# A minibinder against the leucine-rich face of a hydrogenase maturation protease

The binder covers a surface formed by two helical segments and adjoining loops of a hydrogenase maturation protease from unclassified Bdellovibrionales. Exposed leucines lie at its centre, with polar and acidic residues around the rim. The 63-residue minibinder meets it through helices 1 and 3.

Target sequence: MKSRYLVGIGNYSMGDDGIGLRIAEHIAQAKLNSDFDVIEIGNHGLDLLSYLNEDVEKMLWVDCVPTGRAPGETIFFAPEDVESVKKLSGSEGVSPTTHEGDMLQILNLARSLGQHIPKIRVMGIEPEIVAPQMVLSKTLEARFPELVNEAIRQIRDESW

Starting design: MKKLSKEEFRSRLLKFLPRARRNGGTPEDFFDLLDLVEMASDSEIRNKLFPFVYSYFDSYRRQ

A model of the two together, with the target as the first chain:
């Protein structure tokens, strides 16, 4: 049976930019991942290369993505669409996060290396606060249980 | 310096990354990664990888 990975992406020290990492951490600590694996890819995106192979069925990337929606809202897209999603929102006022572009560049590197790329879906979570703080905004904290459940539903979803 | 085929380079890189992570990003690992990047025969691979070399180790070196 091929592996499924829930991949937390972001930065714990930048408020809501840590949401993907915190969701991944919670799922692992609470042992909610009996049928999938959890990876945390903070500032070390090259580590993703070690998980890009034919033994992996799919990955769900859980990440803070500013799109101009209400804080805590989610959107789902393929990694290659990240710049289109941001442009459509026309959003501003939230500090830019650049790790999504870095992760896409890592996929391009993996392709150049001849590595197999599994199916990847991004669960983008709209931030409220992206600034130097070690805690989520009150909005994302309040939505945290819902976001955890959605991430689990998505990695278990057989339709993709 | 000896140039590696794509397959040889991929194998060395994929063995290097978990080791560097376990070591916490030592100066030796940083220089080893720089050396490894220069061994890639494909310039496109070198160009794509080089921007990540410093950022990969930068967070380990912050205090």

Every structure and effect reported here comes from computational modelling rather than measurement. Each round makes substitutions in the binder and is judged against the current lead, initially the starting design.

## The target's leucine patch

Round 1 puts glutamate in place of Lys6, arginine in place of Glu44 and lysine in place of Leu49, and is predicted to bind far more weakly. No reliable pose emerges. Binder Leu49 originally rests against target Leu46 and Leu109, so burying a charge there is a plausible cause.

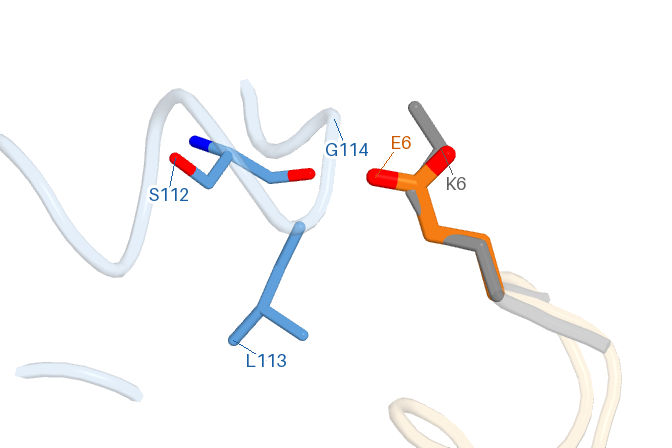
Glutamate in place of Lys6, overlaid on the earlier pose near target Ser112, Leu113 and Gly114, with the old side chain gray, the new orange and the target blue. Here and below, any dashes link polar atoms that lie close in one sampled model; a bond that most other predictions lack is treated as absent in the text.

In round 2, glutamate in place of Leu13, glutamine in place of Leu14 and leucine in place of Phe52 are predicted to be severely damaging. The model cannot place the binder confidently. The first two put polar groups beside target Leu49, probably spoiling a hydrophobic contact.

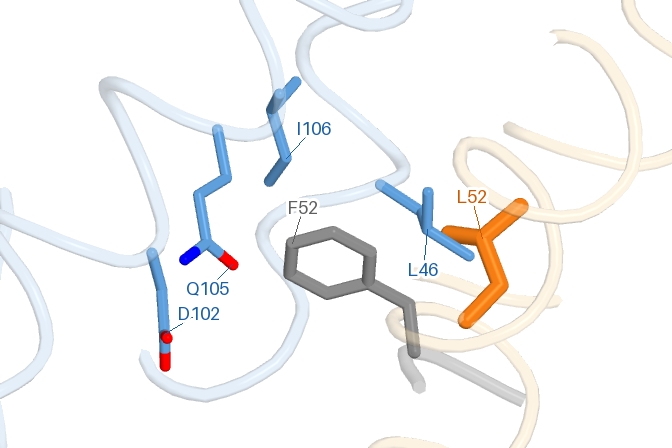
Leucine in place of Phe52, overlaid on the earlier pose with target Leu46, Asp102, Gln105 and Ile106.

Round 3 combines phenylalanine in place of Lys6, glutamate in place of Arg10 and asparagine in place of Leu13; affinity is expected to fall sharply. The pose is again uncertain. All three original residues touch target Leu113, and Arg10 donates a hydrogen bond to its backbone that glutamate cannot supply.

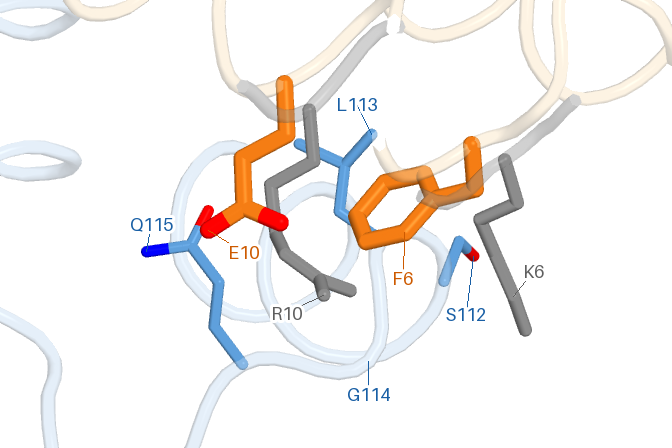
Glutamate in place of Arg10 and phenylalanine in place of Lys6, overlaid on the earlier pose beside target Ser112 to Gln115.

Serine in place of Arg10, threonine in place of Lys48 and tyrosine in place of Leu49 make round 4, predicted to bind much more weakly. With no dependable pose, one can only infer that the shorter residues miss target Leu113 and Ser112, or that tyrosine crowds target Leu46 and Leu109.

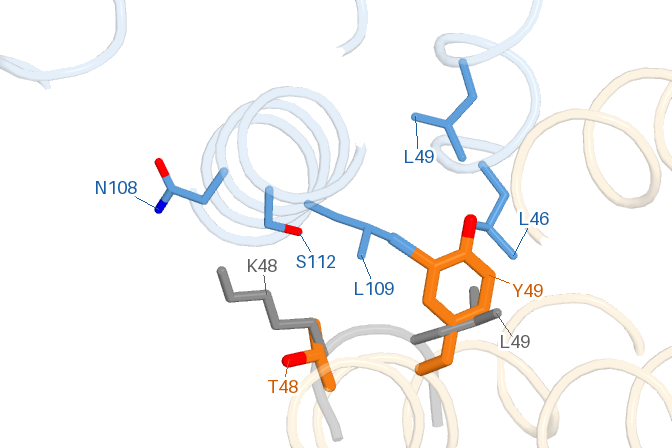
Tyrosine in place of Leu49 and threonine in place of Lys48, with target Leu46, Leu109 and Ser112.

## The target's His44 to Leu49 segment and its surroundings

Round 5, phenylalanine in place of Tyr56, is expected to reduce affinity. Tyrosine contacts target His44, Leu46 and Asp47, hydrogen-bonding to His44 and Asp47; phenylalanine retains only Leu46. The hydroxyl therefore seems to hold the ring against this polar rim.

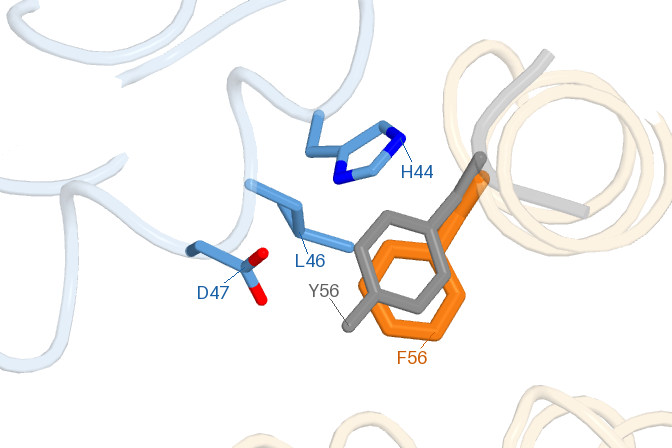
Phenylalanine in place of Tyr56, with target His44, Leu46 and Asp47.

Phenylalanine in place of Leu14, in round 6, is predicted to be highly damaging. The ring still meets target Leu49 and Gln115, while binder Arg10 loses Gln115 and small contacts form elsewhere. These shifts hardly explain so large a loss, though the site may need leucine's shape.

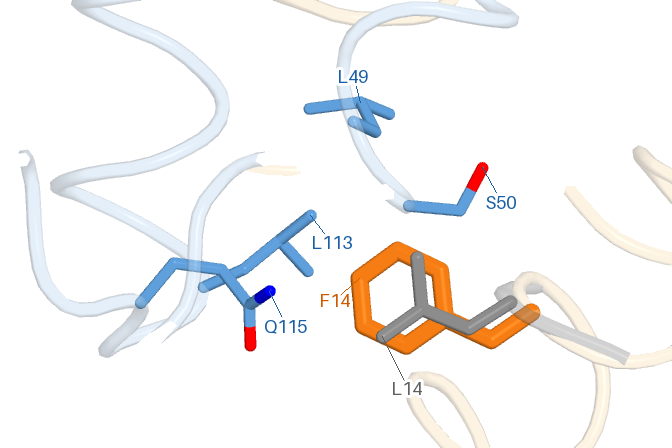
Phenylalanine in place of Leu14, with target Leu49, Ser50, Leu113 and Gln115.

Round 7 brings arginine in place of Leu14, methionine in place of Leu17 and valine in place of Ile45, with far weaker binding predicted. No credible complex results. All three original residues cover target leucines, and a charge beside target Leu49 is the likeliest difficulty.

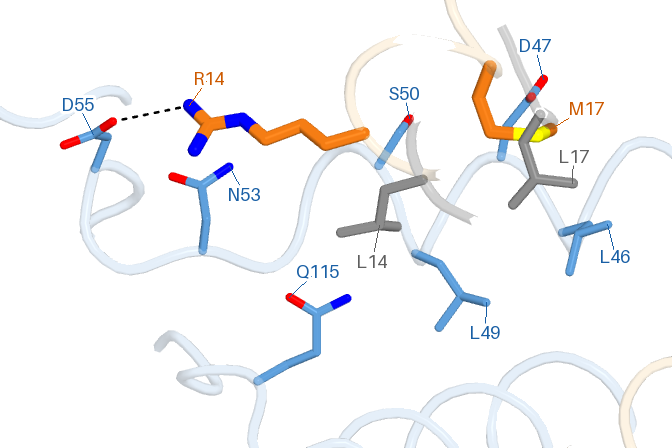
Arginine in place of Leu14 and methionine in place of Leu17, near target Leu46, Leu49 and Gln115.

With tyrosine in place of Arg10, valine in place of Leu13 and glutamate in place of Ile45, round 8 is expected to reduce affinity greatly. The binder finds no settled position. Target Leu113 presumably loses arginine's hydrogen bond and acquires an acidic neighbour instead of isoleucine.

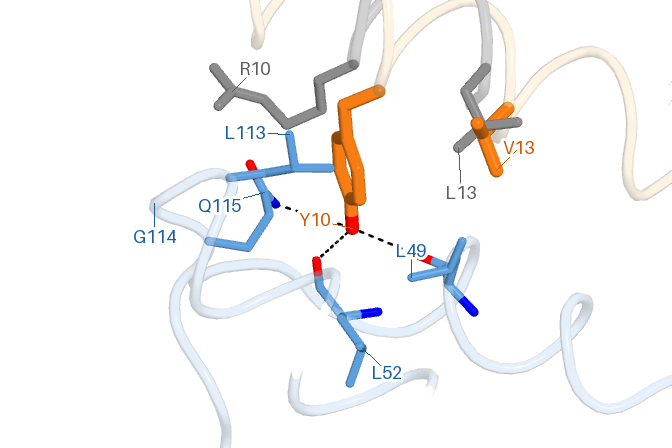
Tyrosine in place of Arg10 and valine in place of Leu13, near target Leu49, Leu113 and Gln115.

In round 9, phenylalanine in place of Tyr60 is predicted to bind more tightly, and becomes the current lead. Position 60 gives up steady contact with target His44, while binder Arg21 and Ser59 now lie against it. Removing the hydroxyl may let these neighbours settle around the histidine.

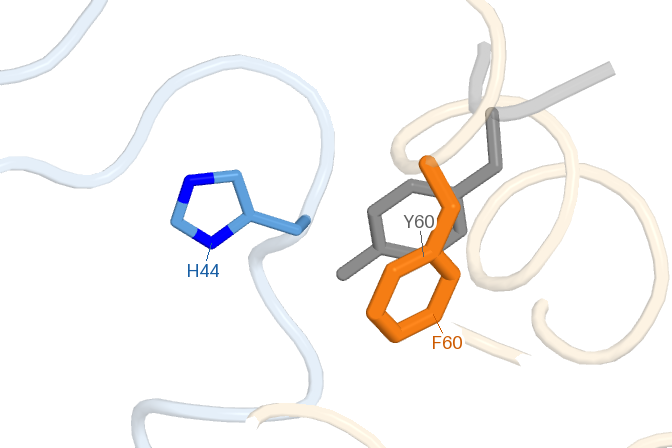
Phenylalanine in place of Tyr60, with target His44.

Round 10 introduces serine in place of Asp42, leucine in place of Phe52 and alanine in place of Ser59, together predicted to be advantageous. All three carry forward. Leu52 keeps phenylalanine's partners, target Leu46, Asp102, Gln105 and Ile106, and adds Leu109, suggesting a better fit. Ala59 still meets target Asn43 and His44, while Ser42 makes no steady contact. Elsewhere, binder Glu44 gains a hydrogen bond to target Ser112, and Phe60 reaches His44. Credit cannot be divided, but Leu52 alone seems unlikely to explain round 2.

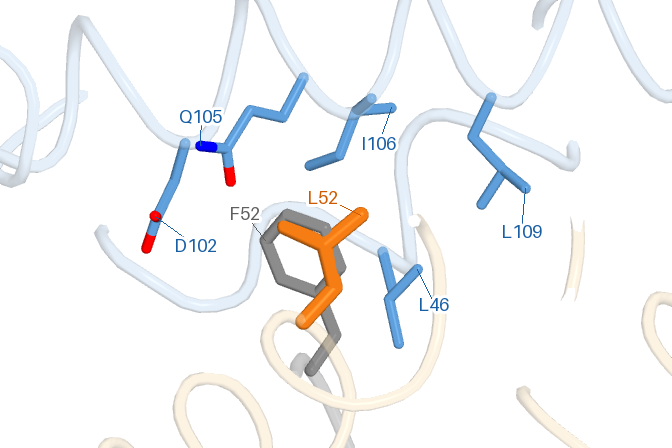
Leucine in place of Phe52, with target Leu46, Asp102, Gln105, Ile106 and Leu109.

Asparagine in place of Arg21, leucine in place of Ala59 and isoleucine in place of Arg62, in round 11, are predicted to weaken binding severely. Asn21 touches target Asp47 but cannot preserve the salt bridge, and Leu59 leaves target Asn43 and His44. Ile62 loses only a glancing contact, so the first two probably matter more.

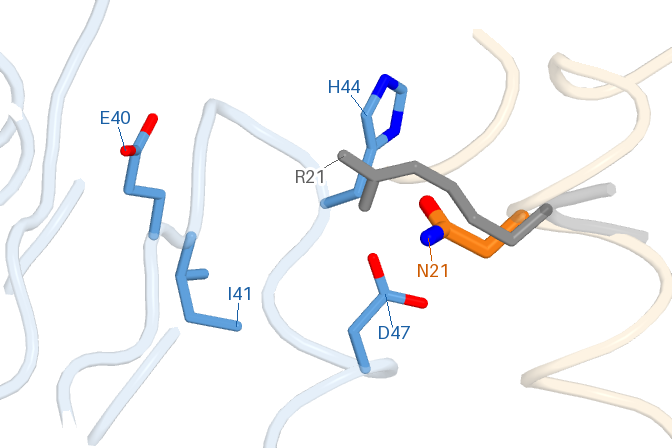
Asparagine in place of Arg21, with target His44 and Asp47.

## The target helix from Asp102 to Leu113

Round 12 has asparagine in place of Ser5, arginine in place of Lys6 and alanine in place of Leu49, and is expected to enhance affinity. It becomes the current lead. Asn5 makes no steady contact, Arg6 covers target Leu113 as lysine does, and Ala49 keeps target Leu109 but loses Leu46. The contacts do not explain the gain, although a small residue at 49 might ease packing.

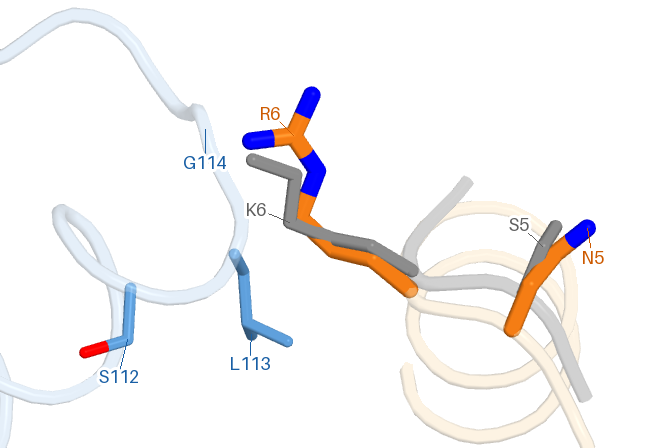
Arginine in place of Lys6 and asparagine in place of Ser5, near target Ser112, Leu113 and Gly114.

In round 13, alanine in place of Ser43, methionine in place of Lys48 and alanine in place of Ser55 are predicted to be tolerated, without displacing the current lead. Ala43 stays clear of the target. Met48 lies along target Asn108, Leu109 and Ser112, perhaps offsetting lost hydrogen bonds to Ser112 (from binder Lys48 and Glu44) and to target Asp102 (from Ser55).

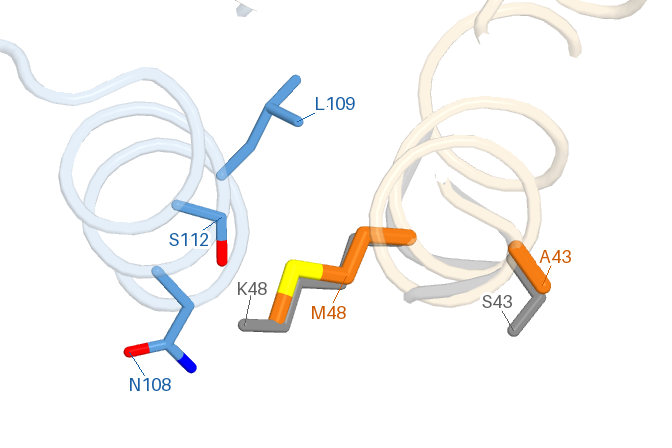
Methionine in place of Lys48 and alanine in place of Ser43, with target Asn108, Leu109 and Ser112.

Weaker binding is predicted for round 14: valine in place of Arg6, methionine in place of Leu17 and glutamate in place of Lys48. Val6 and Met17 keep target Leu113 and Leu46, respectively. Glu48 hydrogen-bonds to target Ser112 but loses Asn108, and binder Glu44 releases Ser112. Reduced packing at 48 may contribute.

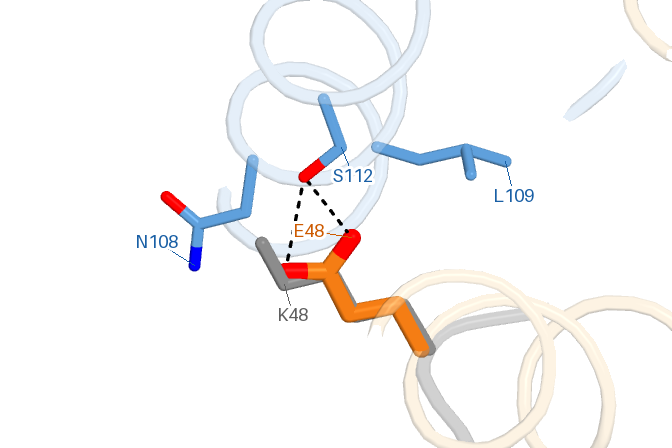
Glutamate in place of Lys48, with target Asn108, Leu109 and Ser112.

Arginine in place of Ser55, round 15, leaves predicted affinity about unchanged and is not kept. Serine's hydrogen bond to target Asp102 becomes a salt bridge, with an added hydrogen bond to target Gln105. Desolvating and ordering the long side chain may cancel the benefit.

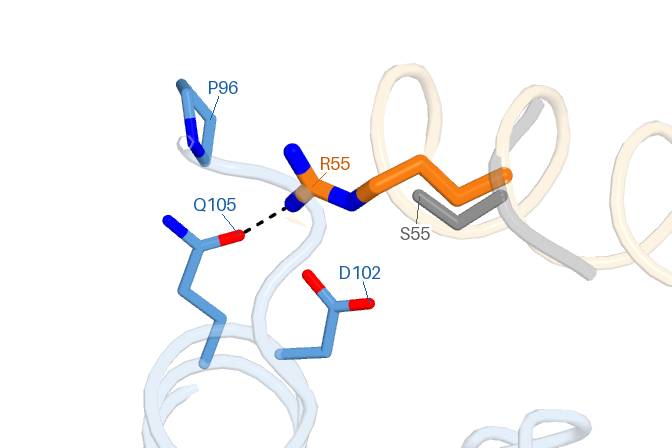
Arginine in place of Ser55, with target Pro96, Asp102 and Gln105.

Round 16 uses glutamate in place of Arg12, aspartate in place of Ser41 and methionine in place of Lys48; it is predicted to be neutral, and the current lead stands. The acidic residues make no steady target contact. Met48 again trades hydrogen bonding to target Ser112 for packing, suggesting that lysine's charge is dispensable.

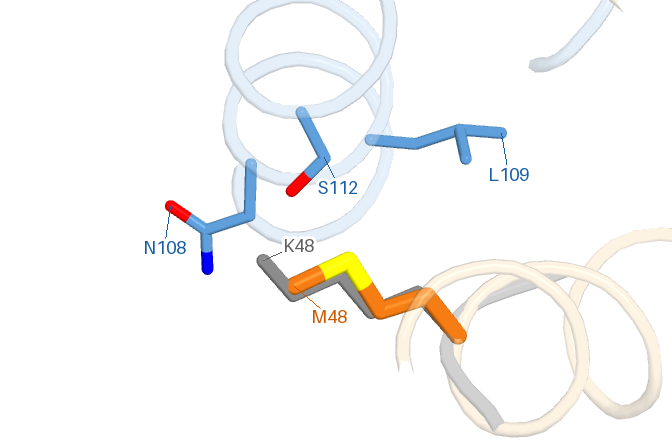
Methionine in place of Lys48, with target Asn108, Leu109 and Ser112.

## The interface as a whole

The best design, from round 12, carries Asn5, Arg6, Ser42, Ala49, Leu52, Ala59 and Phe60. It is predicted to bind far more tightly than the starting design, with a confidently modelled interface.

Final design: MKKLNREEFRSRLLKFLPRARRNGGTPEDFFDLLDLVEMASSSEIRNKAFPLVYSYFDAFRRQ

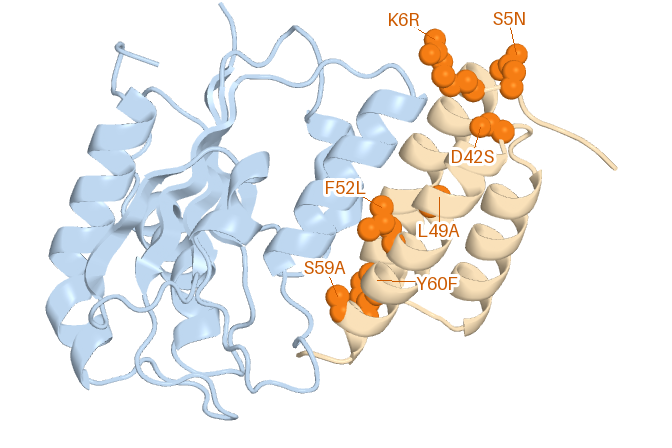
The final complex, with the target pale blue, the binder pale orange and side chains that differ from the start as orange spheres.

The predictions favor nonpolar cover for the target's leucines: binder Phe9 and Ile45 on Leu113, Leu13 and Leu14 on Leu49, Leu17 and Leu52 on Leu46, and Ala49 on Leu109. At the rim they favor binder Arg10 at the backbone of target Leu113, Arg21 and Tyr56 at target Asp47, and Ala59 and Phe60 beside target His44. Binder position 48 accepts lysine or methionine, and position 55 serine, alanine or arginine.

They disfavor phenylalanine at binder positions 14 and 56. Less certainly, because these substitutions come in combinations, they disfavor charges at 13, 14, 45 and 49, large residues at 49 and 59, and loss of Arg10 or Arg21.